# Mutating a nanobody against a DUF3168 domain-containing protein

The target is a DUF3168 domain-containing protein from Microbacteriaceae.

Target sequence: MRQHTAWLVATIQEIPALATKTFVTVAKYPAPSADVKVLPPYVVIHPTAGADKSDRLDGPAVTQSPRFVVHAVGLNADQAAWAAEAIKDQLLINGRGVIPEIPGERPGQVWYTSPLPIQLDTDVSPALCYHVAECGFSSDPA

Starting nanobody, numbered sequentially along the chain: QVQLVETGGGLVQPGGSLRLSCTASGFDFELYAMTWYRQAPGKQRELVAVINVLGTTRNYTDSVRGRFTISRDNTKNMVYLQMNSLKPEDTAVYYCNVNQLDSWGQGTQVTVSS

Co-folded model of the target and the binder:
């Protein structure tokens, strides 16, 4: 999980405007909040439990399936959409998922879906717009 | 709490070199980009260099590109700035930082003077 999250973070950080504005919700240093303000655009990554599909019966996981929810946050819908598209362009090239570089593993292509329209977060002042994407990949031991 | 401690500054002649170090603690260092900033007397703090979490992408302000190199060691929670071909205009207090956190160490003074 940690290597997989680091790869995703590093890949998003290739986008200059997001390089110092990419956050992970389960990290010790928390995401932006009412008390920690960051000027959009910024990105919040929510790692989720990936399913371990290959070895449920007898021991350690063989294939990992890390999954992430990615919020691209903007001052308005256009900025959120810009950030979301910039992230998508790092993960999909000509509509095909990139293959992550994970030391000691053989990952497959990234899958990416964007199931929701741009959302408005009214729990902050001033309200912010955000885009929700989900992405992940399978990764086999080397 | 985030702590950032900069070391390695000093007085050096033009054309000389220095290597700055930053020890970071209080956060999951390996999950965040690290930056170097500098602030000359009477000026605003300015970005110098940025390094992503894996060290695979490094960016520099134009005035230092080709002369300065940012690097990191995630096993030691350290970030470095190798400064070569120093010029008097590089004179400043240098600070490291993480994801635009508004919490700063004391910095380390670099003075380039003949």
């Amino acid at each position: 999980m940690r290597q997989h999250t680091a790869w995703l973070v590093a890949t998003i950080q290739e986008i200059p405007a997001l390089a110092t504005k990419t956050f992970v919700t389960v990290a010790k240093y928390p995401a932006p909040s009412a008390d920690v303000k960051v000027l959009p655009p910024y990105v919040v990554i929510h790692p989720t439990a990936g399913a371990d599909k290959s070895d449920r019966l007898d021991g350690p996981a063989v294939t990992q399936s890390p999954r992430f929810v990615v919020h691209a946050v903007g001052l308005n819908a256009d900025q959120a959409a810009w950030a979301a598209e910039a992230i998508k362009d790092q993960l999909l090239i000509n509509g095909r998922g990139v293959i992550p570089e994970i030391p000691g593993e053989r990952p497959g292509q990234v899958w990416y879906t964007s199931p929701l329209p741009i959302q408005l977060d009214t729990d902050v002042s001033p309200a912010l717009c955000y885009h929700v994407a989900e992405c992940g990949f399978s990764s086999d031991p080397a | 709490q985030v702590q950032l401690v900069e070391t390695g500054g000093g007085l050096v002649q033009p054309g000389g070199s220095l290597r700055l170090s930053c020890t970071a603690s209080g956060f999951d260092f390996e999950l965040y980009a690290m930056t170097w900033y500098r602030q000359a007397p009477g000026k605003q703090r300015e970005l110098v260099a940025v390094i992503n979490v894996l060290g695979t992408t490094r960016n520099y302000t134009d005035s230092v590109r080709g002369r300065f190199t940012i690097s990191r060691d995630n096993t030691k929670n350290m970030v470095y700035l190798q400064m070569n071909s120093l010029k008097p205009e590089d004179t400043a207090v240098y600070y490291c930082n993480v994801n635009q956190l508004d919490s700063w160490g004391q910095g380390t003074q670099v003075t380039v003077s003949s």

Every structure and outcome here is computed rather than measured, with each effect judged by comparing predicted interfaces.

## p.Asn99Arg

With p.Asn99Arg, predicted binding is far weaker than for the starting nanobody. In CDR3, Asn99 rests against target Thr20 and hydrogen-bonds to the backbone of target Thr22. The candidate has no reliable placement on the target, perhaps because arginine is too long for this spot.

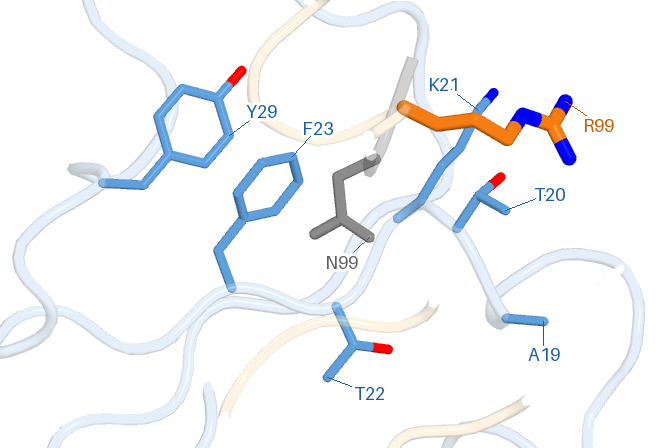
Close-up of p.Asn99Arg overlaid on the earlier pose, with the old side chain gray, the new one orange and target residues, including Thr20 and Thr22, blue. Dashes in these pictures mark polar contacts in a single prediction; only those that persist from model to model count as bonds in the text.

## p.Asn99Leu

The mutation p.Asn99Leu also makes predicted binding much weaker. Leucine is close to asparagine in size, but its side chain cannot hydrogen-bond to target Thr22, and no dependable complex emerges. Nonpolar bulk may be a poor match here.

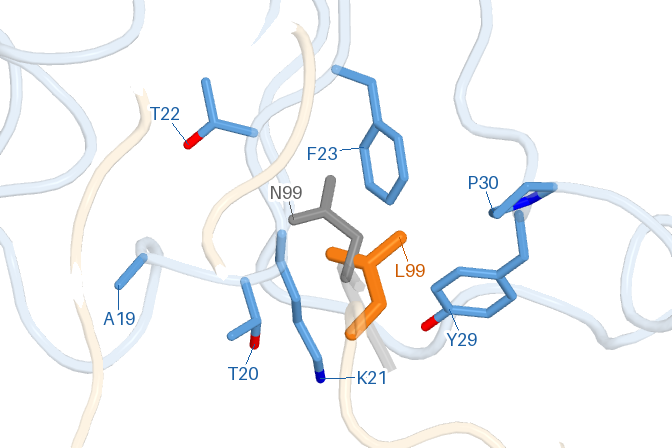
The p.Asn99Leu site beside target Thr20, Thr22 and Tyr29.

## p.Thr57Ser + p.Asn99Gly

Predicted binding is stronger with p.Thr57Ser + p.Asn99Gly, and this candidate becomes the current lead. In CDR2, Ser57 settles against target Glu14, which threonine only grazes. The binder's Gly99 gives up the bond to target Thr22 and just brushes Thr20. Smaller residues may let the loops sit more comfortably, though neither mutation can take the credit alone.

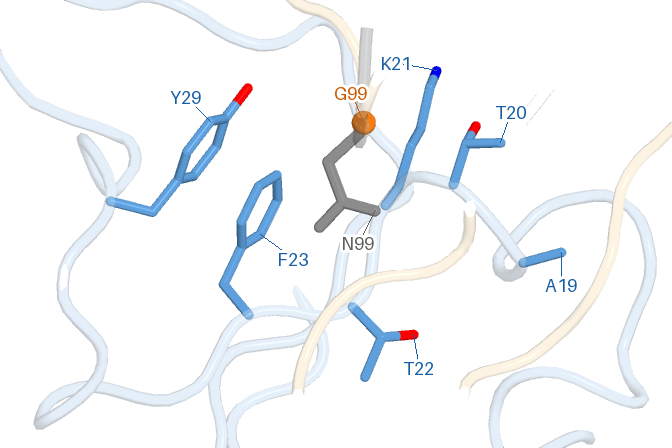
The p.Asn99Gly site with target Thr20, Lys21 and Thr22.

## p.Leu54Tyr + p.Gly99Asp

Combining p.Leu54Tyr + p.Gly99Asp leaves predicted binding far weaker than the current lead's. Leu54 in CDR2 covers the target's helical Ala6 and Ala10, a natural match for an aliphatic side chain. The candidate's position is uncertain, and either the larger ring or the new charge near target Thr20 could be responsible.

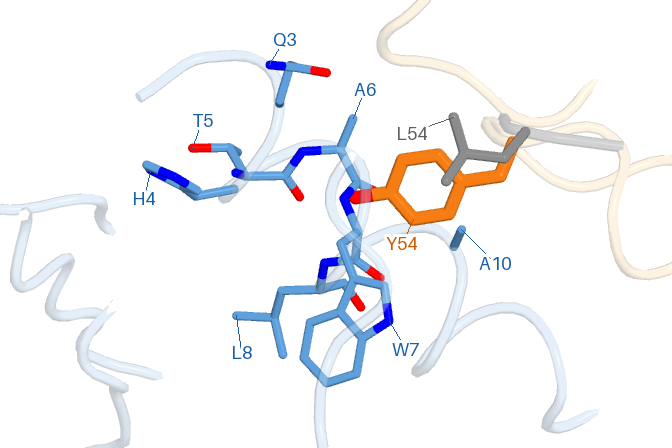
An overlay of p.Leu54Tyr on the earlier pose, near target Ala6, Trp7 and Ala10.

## p.Gly99Arg

Much weaker predicted binding follows p.Gly99Arg. The binder's glycine skims target Thr20, whereas arginine again yields no trustworthy arrangement. This suggests little tolerance for a long, charged side chain here.

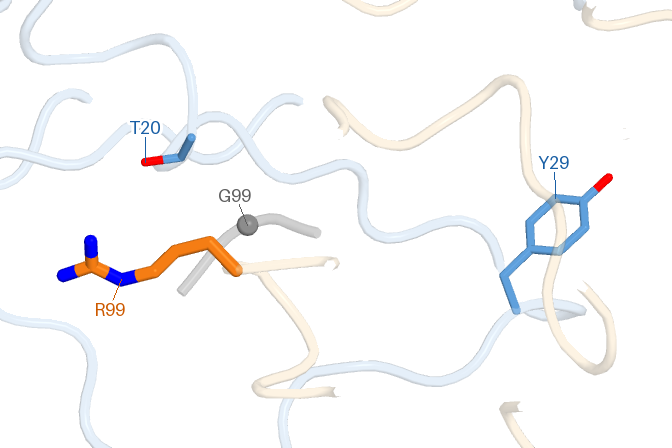
The p.Gly99Arg site with target Thr20 and Tyr29.

## p.Asn52Gly + p.Gln100Leu

For p.Asn52Gly + p.Gln100Leu, predicted binding is far weaker. In the current lead, Asn52 of CDR2 hydrogen-bonds to the backbone of target Ala10 and leans on Ala10 and Gln13. Gln100 of CDR3 bonds to target Thr20 and touches Lys21 and Val38. Removing both amides may be why the candidate finds no clear pose, but their roles cannot be separated.

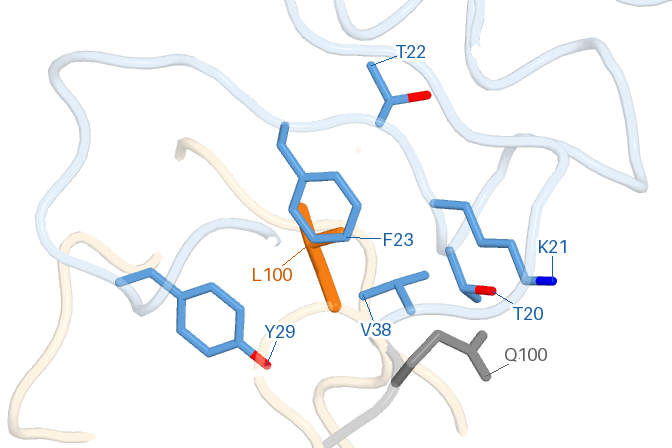
An overlay of p.Gln100Leu on the earlier pose, near target Thr20, Lys21 and Val38.

## p.Asn52His + p.Val53Phe

The pair p.Asn52His + p.Val53Phe weakens predicted binding sharply. The binder's Asn52 and Val53 both lie against a target helix, with Val53 touching target Val9 and Ala10 and bonding through its backbone to Gln13. Two rings may crowd this close fit, although the modelled complex is too uncertain to show it.

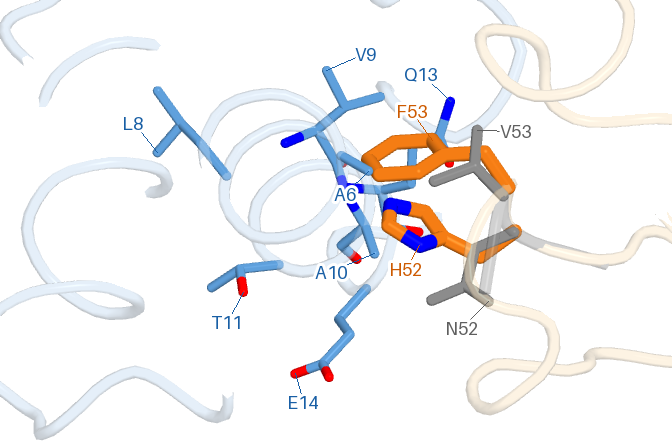
An overlay of p.Asn52His + p.Val53Phe on the earlier pose, near target Val9, Ala10 and Gln13.

## p.Tyr32Leu

Predicted binding is essentially unchanged by p.Tyr32Leu. Tyr32 in CDR1 contacts target Phe23, Ala27 and Tyr29, while leucine meets target Pro30 instead. One nonpolar contact surface appears to substitute for another. The current lead keeps its tyrosine.

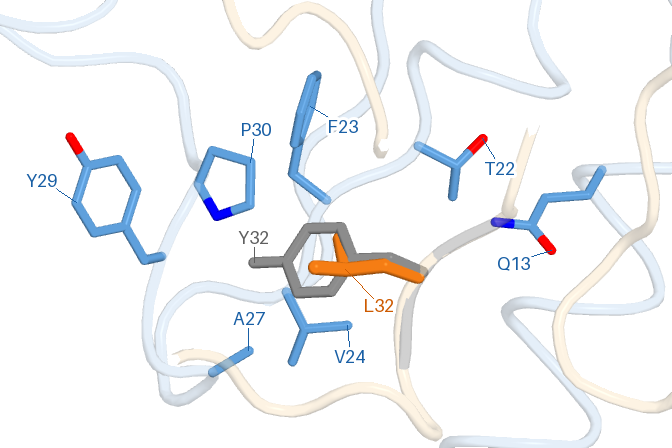
The p.Tyr32Leu site among target Phe23, Ala27, Tyr29 and Pro30.

## p.Ser57Glu + p.Gln100Ser

With p.Ser57Glu + p.Gln100Ser, predicted binding is much weaker, and the nanobody cannot be placed with confidence. Glutamate could repel target Glu14, the neighbor of binder Ser57. Serine may also be too short to reach target Thr20, Lys21 and Val38 as binder Gln100 does.

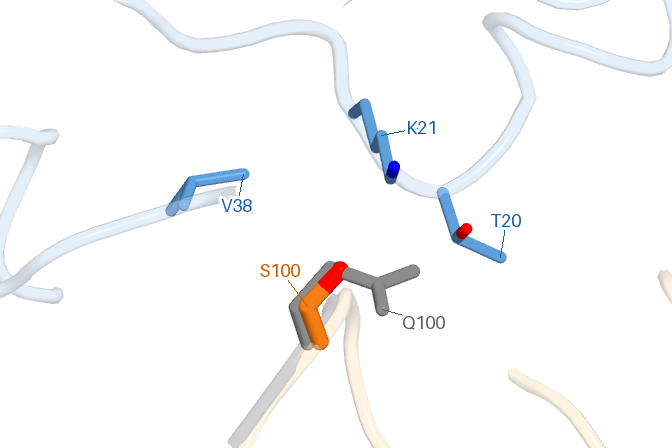
The p.Gln100Ser site with target Thr20, Lys21 and Val38.

## p.Ala33Trp

Introducing p.Ala33Trp gives far weaker predicted binding. Ala33 in CDR1 makes only glancing contact with target Gln13, Ala19 and Thr20. Light contact need not mean spare room: tryptophan produces no convincing complex, plausibly because its large ring does not fit.

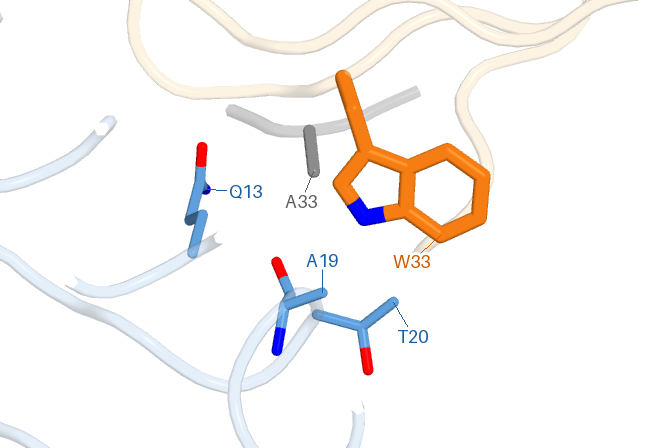
The p.Ala33Trp site with target Gln13, Ala19 and Thr20.

## p.Gly99Leu

Predicted binding weakens greatly with p.Gly99Leu. Leucine makes fuller contact with target Thr20 than glycine does, but the binder's Gln100 loses its hydrogen bond to Thr20 and its contact with target Lys21. The added bulk seems to gain a local contact at the expense of the surrounding loop.

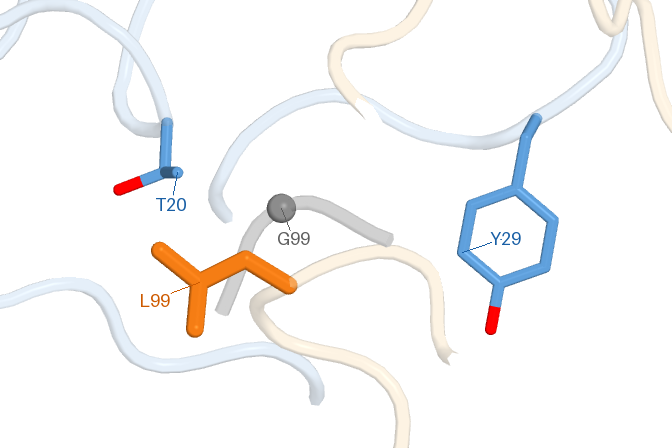
The p.Gly99Leu site beside target Thr20 and Tyr29.

## p.Ser57Val

The candidate carrying p.Ser57Val shows far weaker predicted binding. Binder Ser57 lies against target Glu14, while valine leaves the pose unresolved. The starting threonine has nearly valine's shape and still allows a defined interface, so the missing hydroxyl beside a charged residue is a plausible cause.

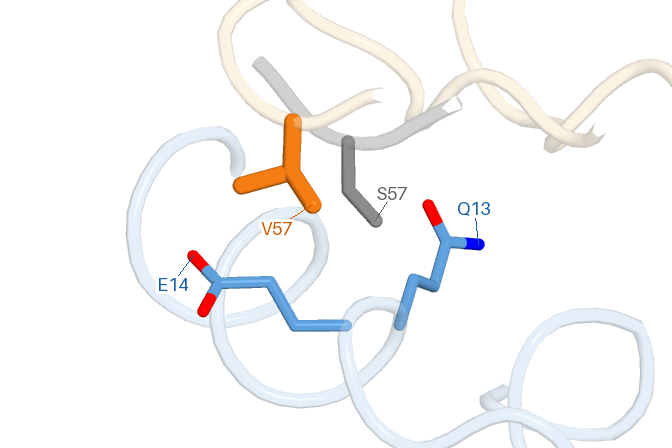
The p.Ser57Val site with target Gln13 and Glu14.

## p.Val53Ile

The mutation p.Val53Ile makes predicted binding stronger and joins the current lead. Isoleucine retains valine's contacts with target Val9 and Ala10 and the backbone bond to Gln13, and also reaches target Ala6. Its extra carbon probably covers this nonpolar helix face more fully. Elsewhere, binder Tyr32 trades target Tyr29 for Pro30.

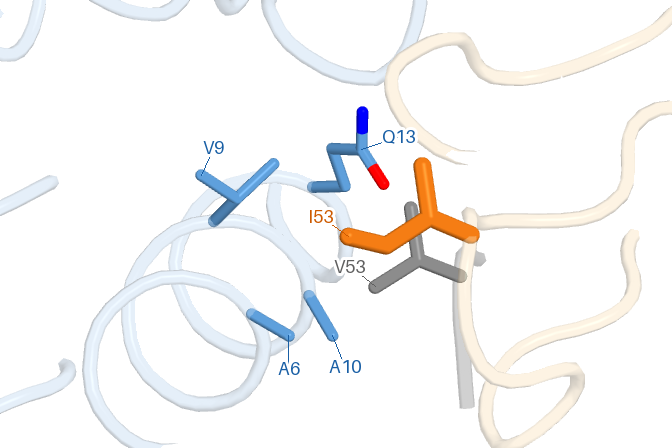
The p.Val53Ile site with target Ala6, Val9, Ala10 and Gln13.

## p.Ile53Arg + p.Leu101Tyr

Predicted binding is far weaker for p.Ile53Arg + p.Leu101Tyr, which has no reliable docking position. Arginine brings a charge to where binder Ile53 covers target Ala6, Val9 and Ala10, a likely mismatch. Leu101 in CDR3 has no consistent target contact in the current lead, but tyrosine there may contribute too.

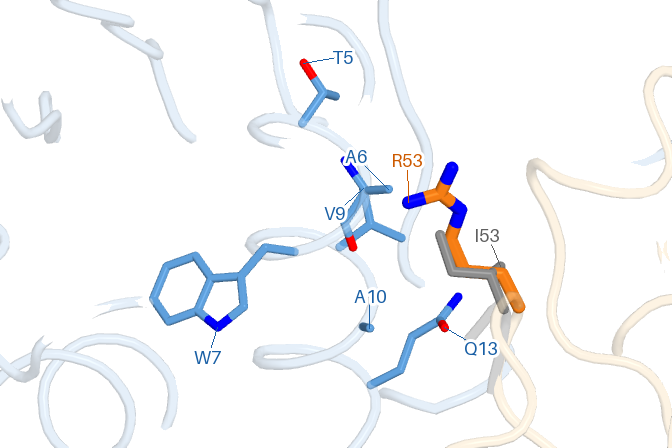
An overlay of p.Ile53Arg on the earlier pose, near target Ala6, Val9 and Ala10.

## p.Leu101Val

Stronger predicted binding comes with p.Leu101Val, which is carried into the current lead. Valine lightly touches target Tyr29, where leucine makes no lasting contact. Binder Gln100 also comes to rest on Tyr29, leaving its bond to target Thr20 and its contact with Lys21. The gain may reflect a repositioned CDR3 more than valine's own contact.

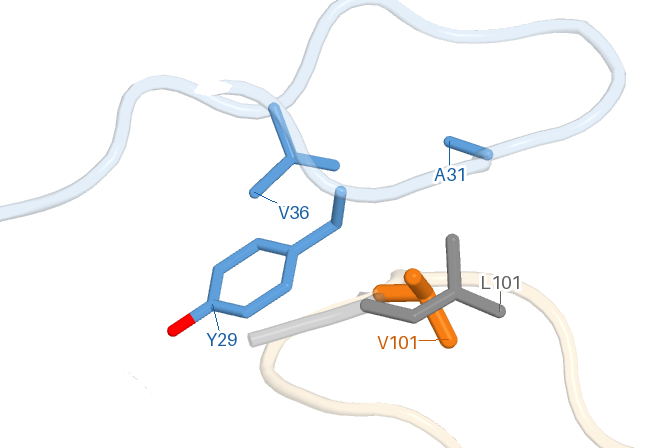
The p.Leu101Val site with target Tyr29, Ala31 and Val36.

## p.Ile53Thr + p.Gln100Asp

Together, p.Ile53Thr + p.Gln100Asp make predicted binding weaker. Binder Thr53 keeps the backbone bond to target Gln13 and adds a side-chain bond to it, but loses isoleucine's packing against target Met1, Ala6, Val9 and Ala10. Binder Asp100 loses contact with target Tyr29, although binder Val101 now sits against that ring. The new contacts apparently do not repay the lost packing.

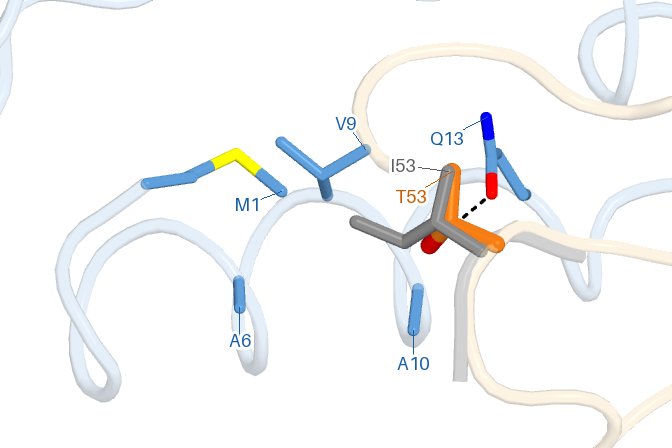
The p.Ile53Thr site with target Met1, Ala6, Val9, Ala10 and Gln13.

## p.Glu30Ile + p.Leu31Asn

After p.Glu30Ile + p.Leu31Asn, predicted binding stays about level, so neither mutation is kept. In CDR1, Ile30 loses glutamate's hydrogen bond to the backbone of target Met1, while Asn31 touches Met1 as leucine does. This end of the target chain seems undemanding about chemistry.

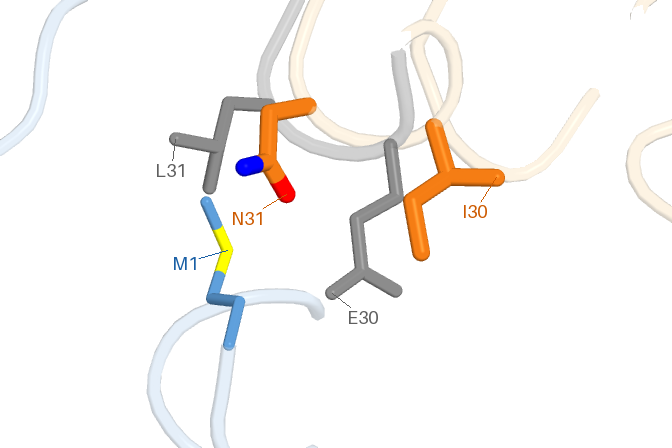
The p.Glu30Ile + p.Leu31Asn sites beside target Met1.

## p.Val53Ile + p.Thr57Ser + p.Asn99Gly + p.Leu101Val

The best design overall combines these four mutations. Its predicted binding is far stronger than the starting nanobody's, and its interface is modelled with confidence.

Final sequence: QVQLVETGGGLVQPGGSLRLSCTASGFDFELYAMTWYRQAPGKQRELVAVINILGTSRNYTDSVRGRFTISRDNTKNMVYLQMNSLKPEDTAVYYCNVGQVDSWGQGTQVTVSS

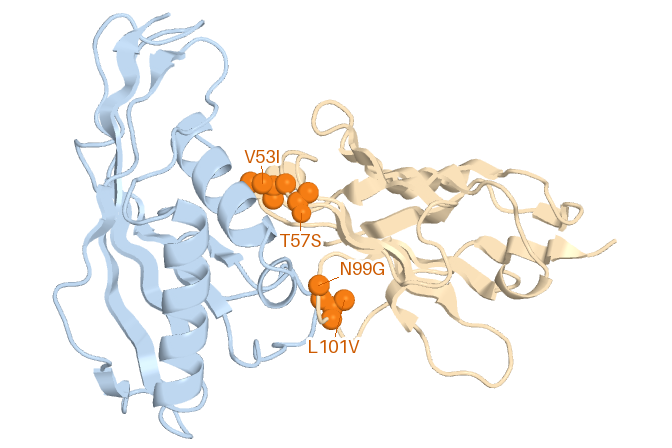
The whole final complex, with the target pale blue, the binder pale orange and the side chains that differ from the start as orange spheres.

## What this target wants from a binder

The predictions favor a CDR2 that fits closely against the target helix. Aliphatic binder residues Ile53 and Leu54 cover the patch around target Ala6 and Ala10. The binder's Asn52 amide and Ile53 backbone supply hydrogen bonds to target Ala10 and Gln13 respectively, and its small, polar Ser57 meets target Glu14.

Near target Thr20, the predictions favor very small binder residues, Ala33 and Gly99. A compact Val101 in the binder goes with Gln100 lying on target Tyr29, while binder Val2, Phe27, Tyr32 and Val98 give target Pro30 largely nonpolar surroundings. Binder positions 30 to 32 appear more forgiving.

The predictions argue against tryptophan at binder position 33, valine at 57, and arginine or leucine at 99. Replacing the binder's Asn52, Leu54 or Gln100, or putting an aromatic, charged or polar side chain at 53, also looks unfavorable, though that evidence comes only from paired mutations.